Mutating a minibinder against a Ciona intestinalis protein

The target is coiled-coil-helix-coiled-coil-helix domain-containing protein 7 from Ciona intestinalis, possibly one domain of it.

Target sequence: MAGKKTTNYFNRDVNPCVEEQKESIACLEGNNYKKDKCNIPFANYQECVGFWKNVSRKRNQQGIQPAIPTLSEQEQIKRFLGDKLPYIALSDS

Starting binder: SVRADLESVAEYARSKIEKLDPSTVSFVALLLERGLAFAKKEGVPSVVAETEALMRQHERAVAAQ

Modelled complex:
């Protein structure tokens, strides 16, 4: 079995910011681990985390389960908000 | 220097472990795992040891939540 437990860290059902997190790490790997060159993806990831924490908190208060939105719900929310999303959702550049 | 750059990443991870935020647990875990691999590849044993210690500290902090 080649399955490492790293997929649990990348499961959008528990981590809506998987792609933003990957971009931060990819930036480090592409820049010899010079974190100062990666402030933009690190900040974007922090905004992503803050956004989904707020969404989860509001869902919890409203009795909506699961509090962390499912992948389908995340896609719906991102599509509904479009440019009002407070971070740059990663896609093709 | 490679060592100084890697120590900067380790210090960042350490600060996130000390102020553990459940929403960033997976990011810190990934940062440490990939940083360890990079430190081993670059042959920086002091950072390898530091990173392994941070991984143990992080696992304990997460388990104590």
């Amino acid at each position: 079995m080649a399955g490492k437990k790293t997929t649990n860290y990348f499961n959008r059902d528990v981590n809506p910011c998987v792609e933003e997190q990957k971009e931060s790490i990819a930036c480090l790997e592409g820049n010899n681990y010079k974190k100062d060159k990666c402030n933009i993806p690190f900040a974007n990831y922090q905004e992503c985390v803050g956004f989904w924490k707020n969404v989860s908190r509001k869902r919890n208060q409203q009795g909506i389960q699961p509090a962390i939105p499912t992948l389908s719900e995340q896609e719906q929310i991102k599509r509904f908000l479009g440019d009002k999303l407070p971070y740059i959702a990663l896609s093709d550049s | 220097s490679v060592r100084a750059d890697l120590e900067s990443v380790a210090e960042y991870a350490r600060s996130k472990i000390e102020k553990l935020d459940p929403s960033t647990v997976s990011f810190v875990a990934l940062l440490l795992e990939r940083g360890l691999a990079f430190a081993k590849k670059e042959g920086v044993p002091s950072v390898v040891a530091e990173t392994e210690a941070l991984m143990r500290q992080h696992e304990r902090a997460v388990a104590a939540q």

Nothing here is measured; every structure and outcome is a computed prediction.

1. The starting binder has no reliably modelled position on the target. Do Y to F at position 12 (helix 1) and T to E at position 24 (a loop) confer improved recognition? Prediction: Yes, recognition improves greatly. F12 packs against target K35 and F42, while E24 grazes Y45 and V49. Phenylalanine may suit this greasy contact, but neither mutation is tested alone. This mutant becomes the parent sequence.

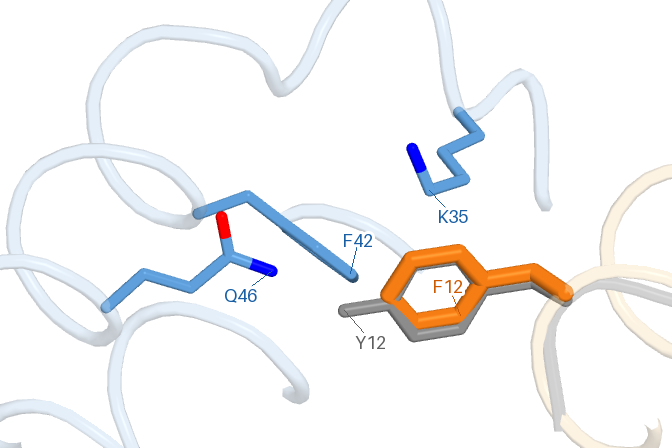
Y12F beside target K35, F42 and Q46, with the old side chain gray, the new one orange and target residues blue. Here and below, any dashes link polar atoms that lie close in one sampled model; only those that persist from model to model count as bonds in the text.

2. Binder F12 rests on target K35 and F42. R34, in helix 2, packs against target I25, forms a salt bridge with E29 and makes a backbone hydrogen bond to Y33. If we introduce F to Y at position 12 and R to H at position 34, should we expect improvement? Prediction: No, expect a steep decline. The mutant has no dependable docking position. An added hydroxyl, a lost charge or both could be responsible.

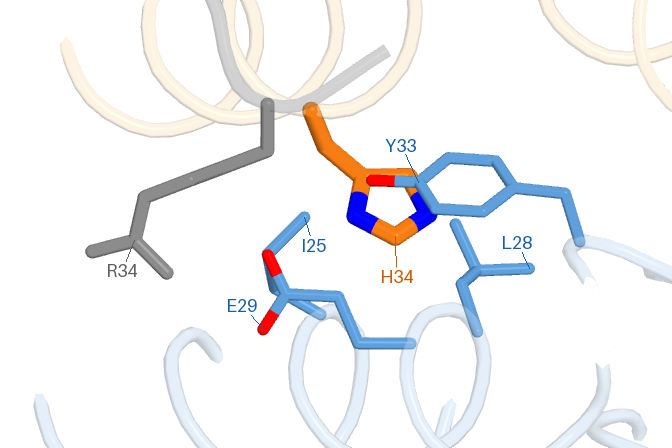
R34H, overlaid on the parent's pose, near target I25, L28, E29 and Y33.

3. In helix 2, binder L31 touches target I25, and the G35 backbone hydrogen-bonds to Y33. What verdict would you give L to F at position 31 with G to L at position 35? Prediction: Unfavourable; binding drops sharply. No clear binding arrangement remains. Both mutations add bulk, and either might hold the helix away from the target.

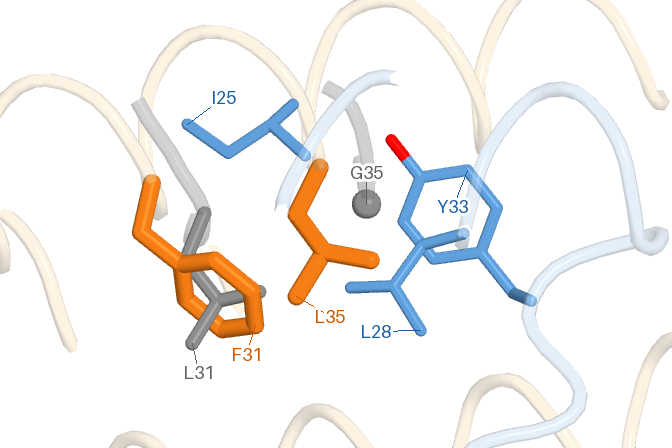
L31F and G35L near target I25, L28 and Y33.

4. Binder S26, in helix 2, packs against target Y9 and hydrogen-bonds to N15 and Q21. Is the mutant with S to T at position 26 stronger or weaker than the parent sequence? Prediction: Weaker. Threonine keeps the same partners, so the contacts do not explain the decline.

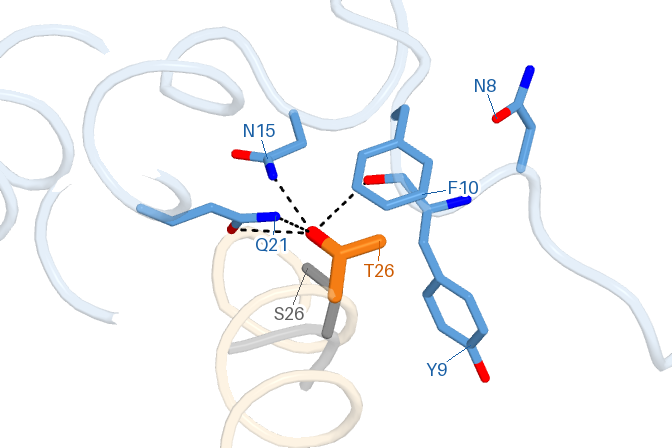
S26T among target N8, Y9, F10, N15 and Q21.

5. Binder F27, in helix 2, lies against target Q21, I25, F42 and Y45. True or false: F to M at position 27 would favor binding. Prediction: False; it would strongly disfavor binding. The mutant finds no settled placement. This particular parent may depend on the rigid ring to hold it in position.

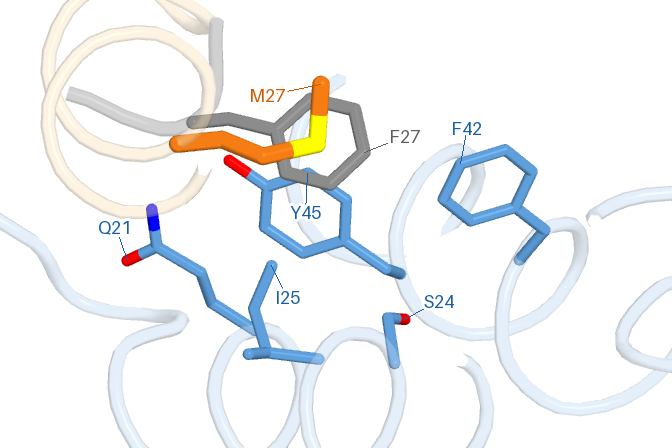
F27M near target Q21, S24, I25, F42 and Y45.

6. Binder V9, in helix 1, touches target Y33. Does V to W at position 9 confer improved recognition? Prediction: No, recognition worsens greatly. W9 still meets Y33, but binder L30 loses target F10, suggesting that the large ring shifts the binder.

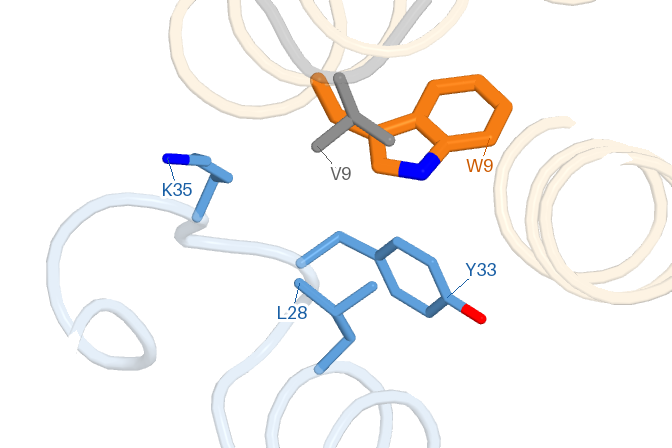
V9W near target L28, Y33 and K35.

7. Binder S26 contacts target Y9, N15 and Q21, while F27 contacts Q21, I25, F42 and Y45. With S to F at position 26 and F to Y at position 27, should we expect improvement? Prediction: No, expect a decline. F26 packs against target Y9 and F10 but gives up serine's hydrogen bonds. Y27 gains a hydrogen bond to target S24 and loses F42. Among other shifts, binder R34 leaves I25 and binder D5 nears the like-charged target D36. Either mutation could drive this rearrangement.

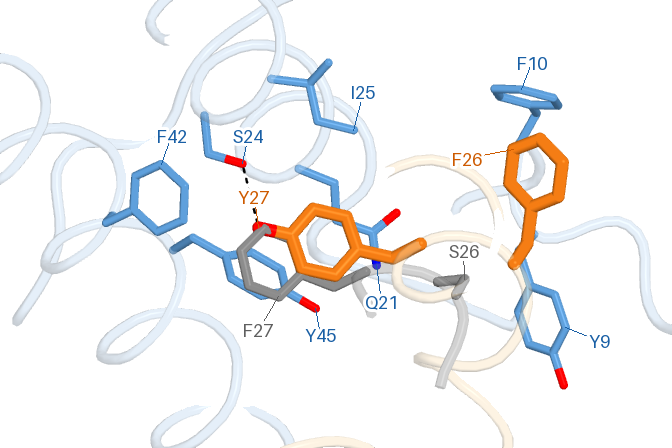
S26F and F27Y among target Y9, F10, Q21, S24, I25, F42 and Y45.

8. Binder L30, in helix 2, packs against target F10, Q21 and I25. What verdict would you give L to E at position 30? Prediction: Favourable; binding goes up. E30 keeps F10 and I25 and hydrogen-bonds to Q21. Binder V25 and S26 gain contacts with target Y9, although R34 loses its backbone bond to Y33. Glutamate probably suits this partly polar patch by offering both a carbon stem and a polar tip. The parent sequence now includes E30.

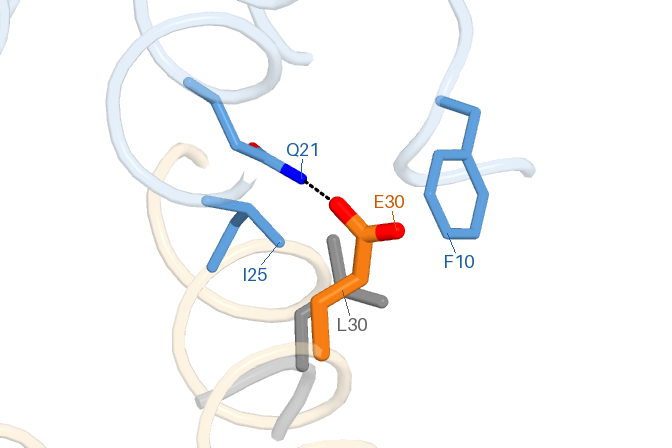
L30E beside target F10, Q21 and I25.

9. Binder F27 sits against target Q21, I25, F42 and Y45, and R34 touches I25 and pairs with E29. Is the mutant with F to I at position 27 and R to Y at position 34 stronger or weaker than the parent sequence? Prediction: Much weaker. It cannot be placed reliably. Tyrosine cannot form the salt bridge, and branched isoleucine may fit poorly, but their effects cannot be separated.

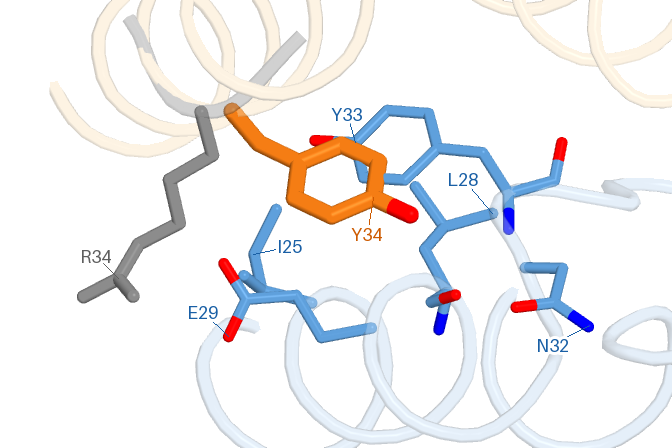
R34Y, overlaid on the parent's pose, near target I25, L28, E29, N32 and Y33.

10. Binder E30 touches target F10 and I25 and hydrogen-bonds to Q21. True or false: E to F at position 30 would favor binding. Prediction: False; it would strongly disfavor binding. No convincing complex emerges. Leucine docks here without that hydrogen bond, so the ring's bulk is probably part of the problem.

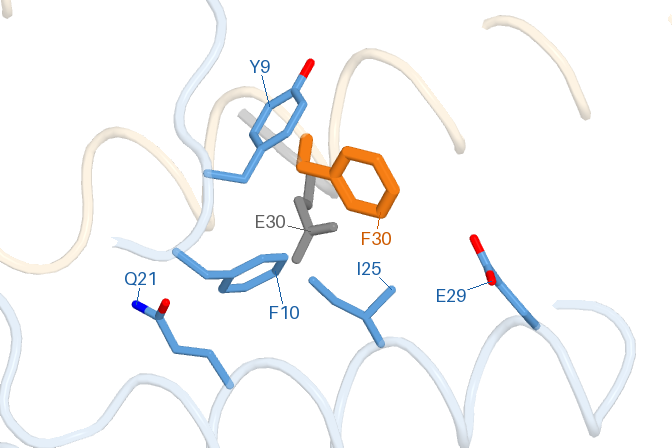
E30F near target Y9, F10, Q21, I25 and E29.

11. Binder P22, in the loop, only brushes target Y9. Does P to V at position 22 confer improved recognition? Prediction: No; recognition is essentially unaffected. V22 packs against Y9, while binder E30 loses F10. This position seems peripheral, and the parent sequence keeps proline.

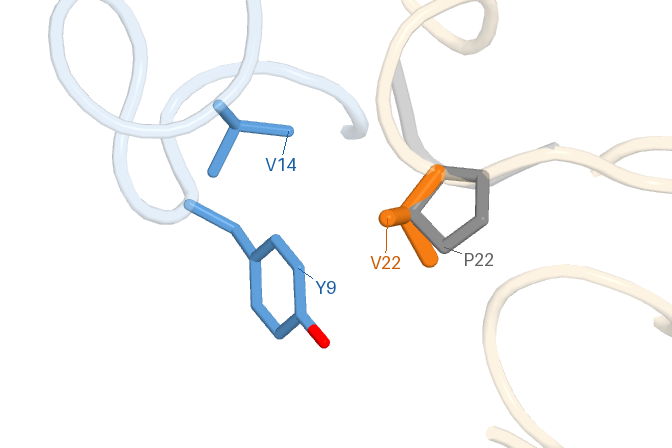
P22V near target Y9 and V14.

12. Binder R34 lies along target I25 and E29, forming a salt bridge with the latter. If we introduce R to H at position 34 alone, should we expect improvement? Prediction: No, expect a large decline. The binder loses its defined placement, probably because short, mostly uncharged histidine cannot pair with E29 as arginine does. This mutation could also account for mutant 2.

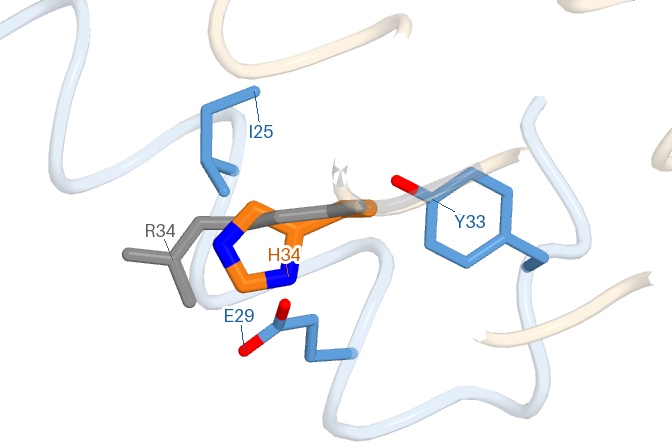
R34H, overlaid on the parent's pose, near target I25, E29 and Y33.

13. Binder S23, in the loop, makes only glancing contact with target V14, N15, Y45 and V49. What verdict would you give S to W at position 23? Prediction: Favourable; binding goes up. W23 packs against target P16, V49, W52, K53, S56 and I68, apparently covering a largely hydrophobic patch that serine cannot fill. Binder R34 regains its backbone bond to Y33, while E24, S26 and E30 shed some contacts. W23 joins the parent sequence.

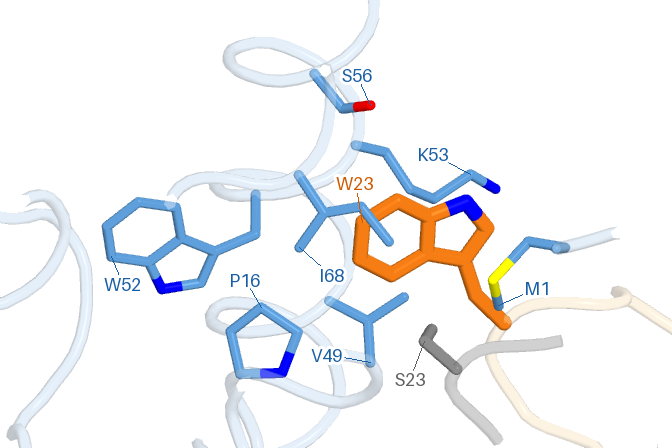
S23W among target M1, P16, V49, W52, K53, S56 and I68.

14. Binder P22 still just skims target Y9. Is the mutant with P to K at position 22 stronger or weaker than the parent sequence? Prediction: Neither; it is about on par. K22 makes no lasting target contact, again suggesting that this position contributes little. Proline stays.

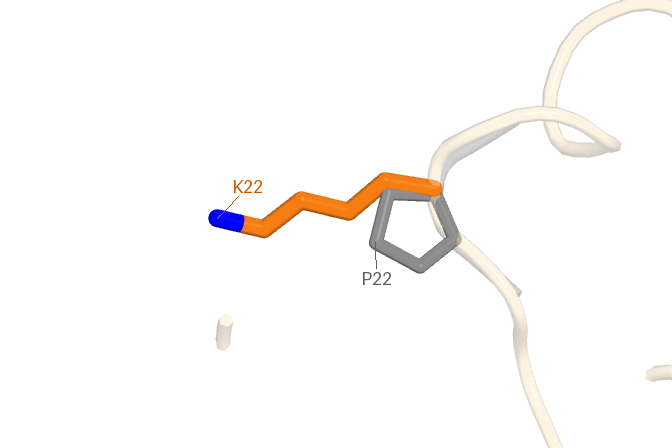
P22K, with no target residue close enough to be drawn.

15. Binder D21, in the loop, forms a salt bridge with target K53, while E30 hydrogen-bonds to Q21 and touches I25. True or false: D to E at position 21 with E to D at position 30 would favor binding. Prediction: False; it would strongly disfavor binding. Those interactions persist and D30 adds target F10, but binder E24 loses Y45 and R34 loses its backbone bond to Y33. Altered side-chain lengths may shift the fit, though the contacts hardly explain so large a drop and neither mutation can be singled out.

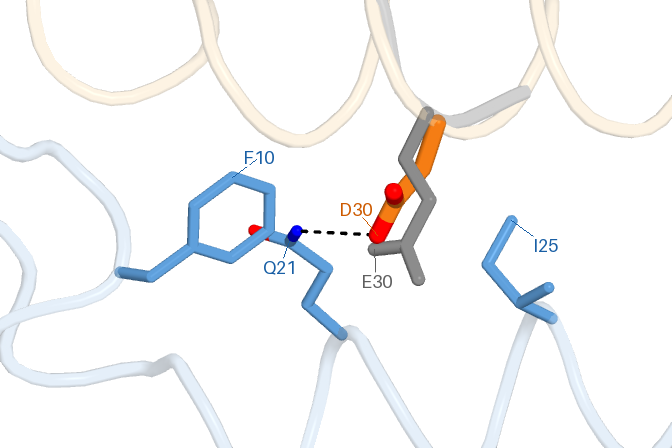
E30D beside target F10, Q21 and I25.

16. Binder F27 packs against target Q21, I25, F42 and Y45, with a backbone hydrogen bond to Q21. Does F to M at position 27 confer improved recognition in the current parent sequence? Prediction: No; recognition is about the same. M27 keeps all these contacts, though binder E24 loses Y45. The contrast with mutant 5 suggests that E30 and W23, acquired since, steady the interface enough to tolerate a flexible side chain. F27 stays.

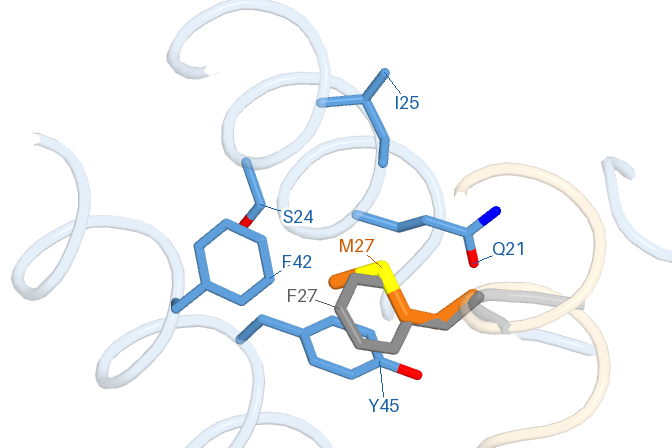
F27M near target Q21, S24, I25, F42 and Y45.

The best design is mutant 13, predicted to bind far better than the start. It carries Y to F at position 12, S to W at 23, T to E at 24 and L to E at 30.

Final binder: SVRADLESVAEFARSKIEKLDPWEVSFVAELLERGLAFAKKEGVPSVVAETEALMRQHERAVAAQ

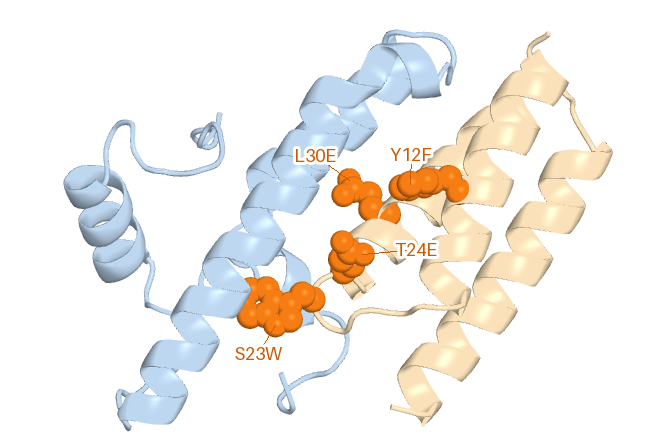
The final complex, with the target pale blue, the binder pale orange and side chains that differ from the start as orange spheres.

For this target, the predictions favor a large aromatic at binder position 23, against target P16, V49 and W52, and a hydrophobic residue at 27, against I25, F42 and Y45. Phenylalanine is the safer choice at 27, since methionine is tolerated only in the later parent. Among polar contacts, they favor serine at 26 for target N15 and Q21, glutamate at 30 for Q21, and arginine at 34 for E29.

Binder F12, on target K35 and F42, and E24, on Y45 and Q46, are supported as a pair. Binder D21 adds a modelled salt bridge to K53, while position 22 accepts varied side chains.

The predictions argue against bulky rings at binder positions 9 and 30, threonine at 26, histidine at 34, and enlarging 31 and 35 together. Even conservative mutations deserve caution, because swapping the acids at 21 and 30 preserves their pairings yet sharply lowers predicted binding.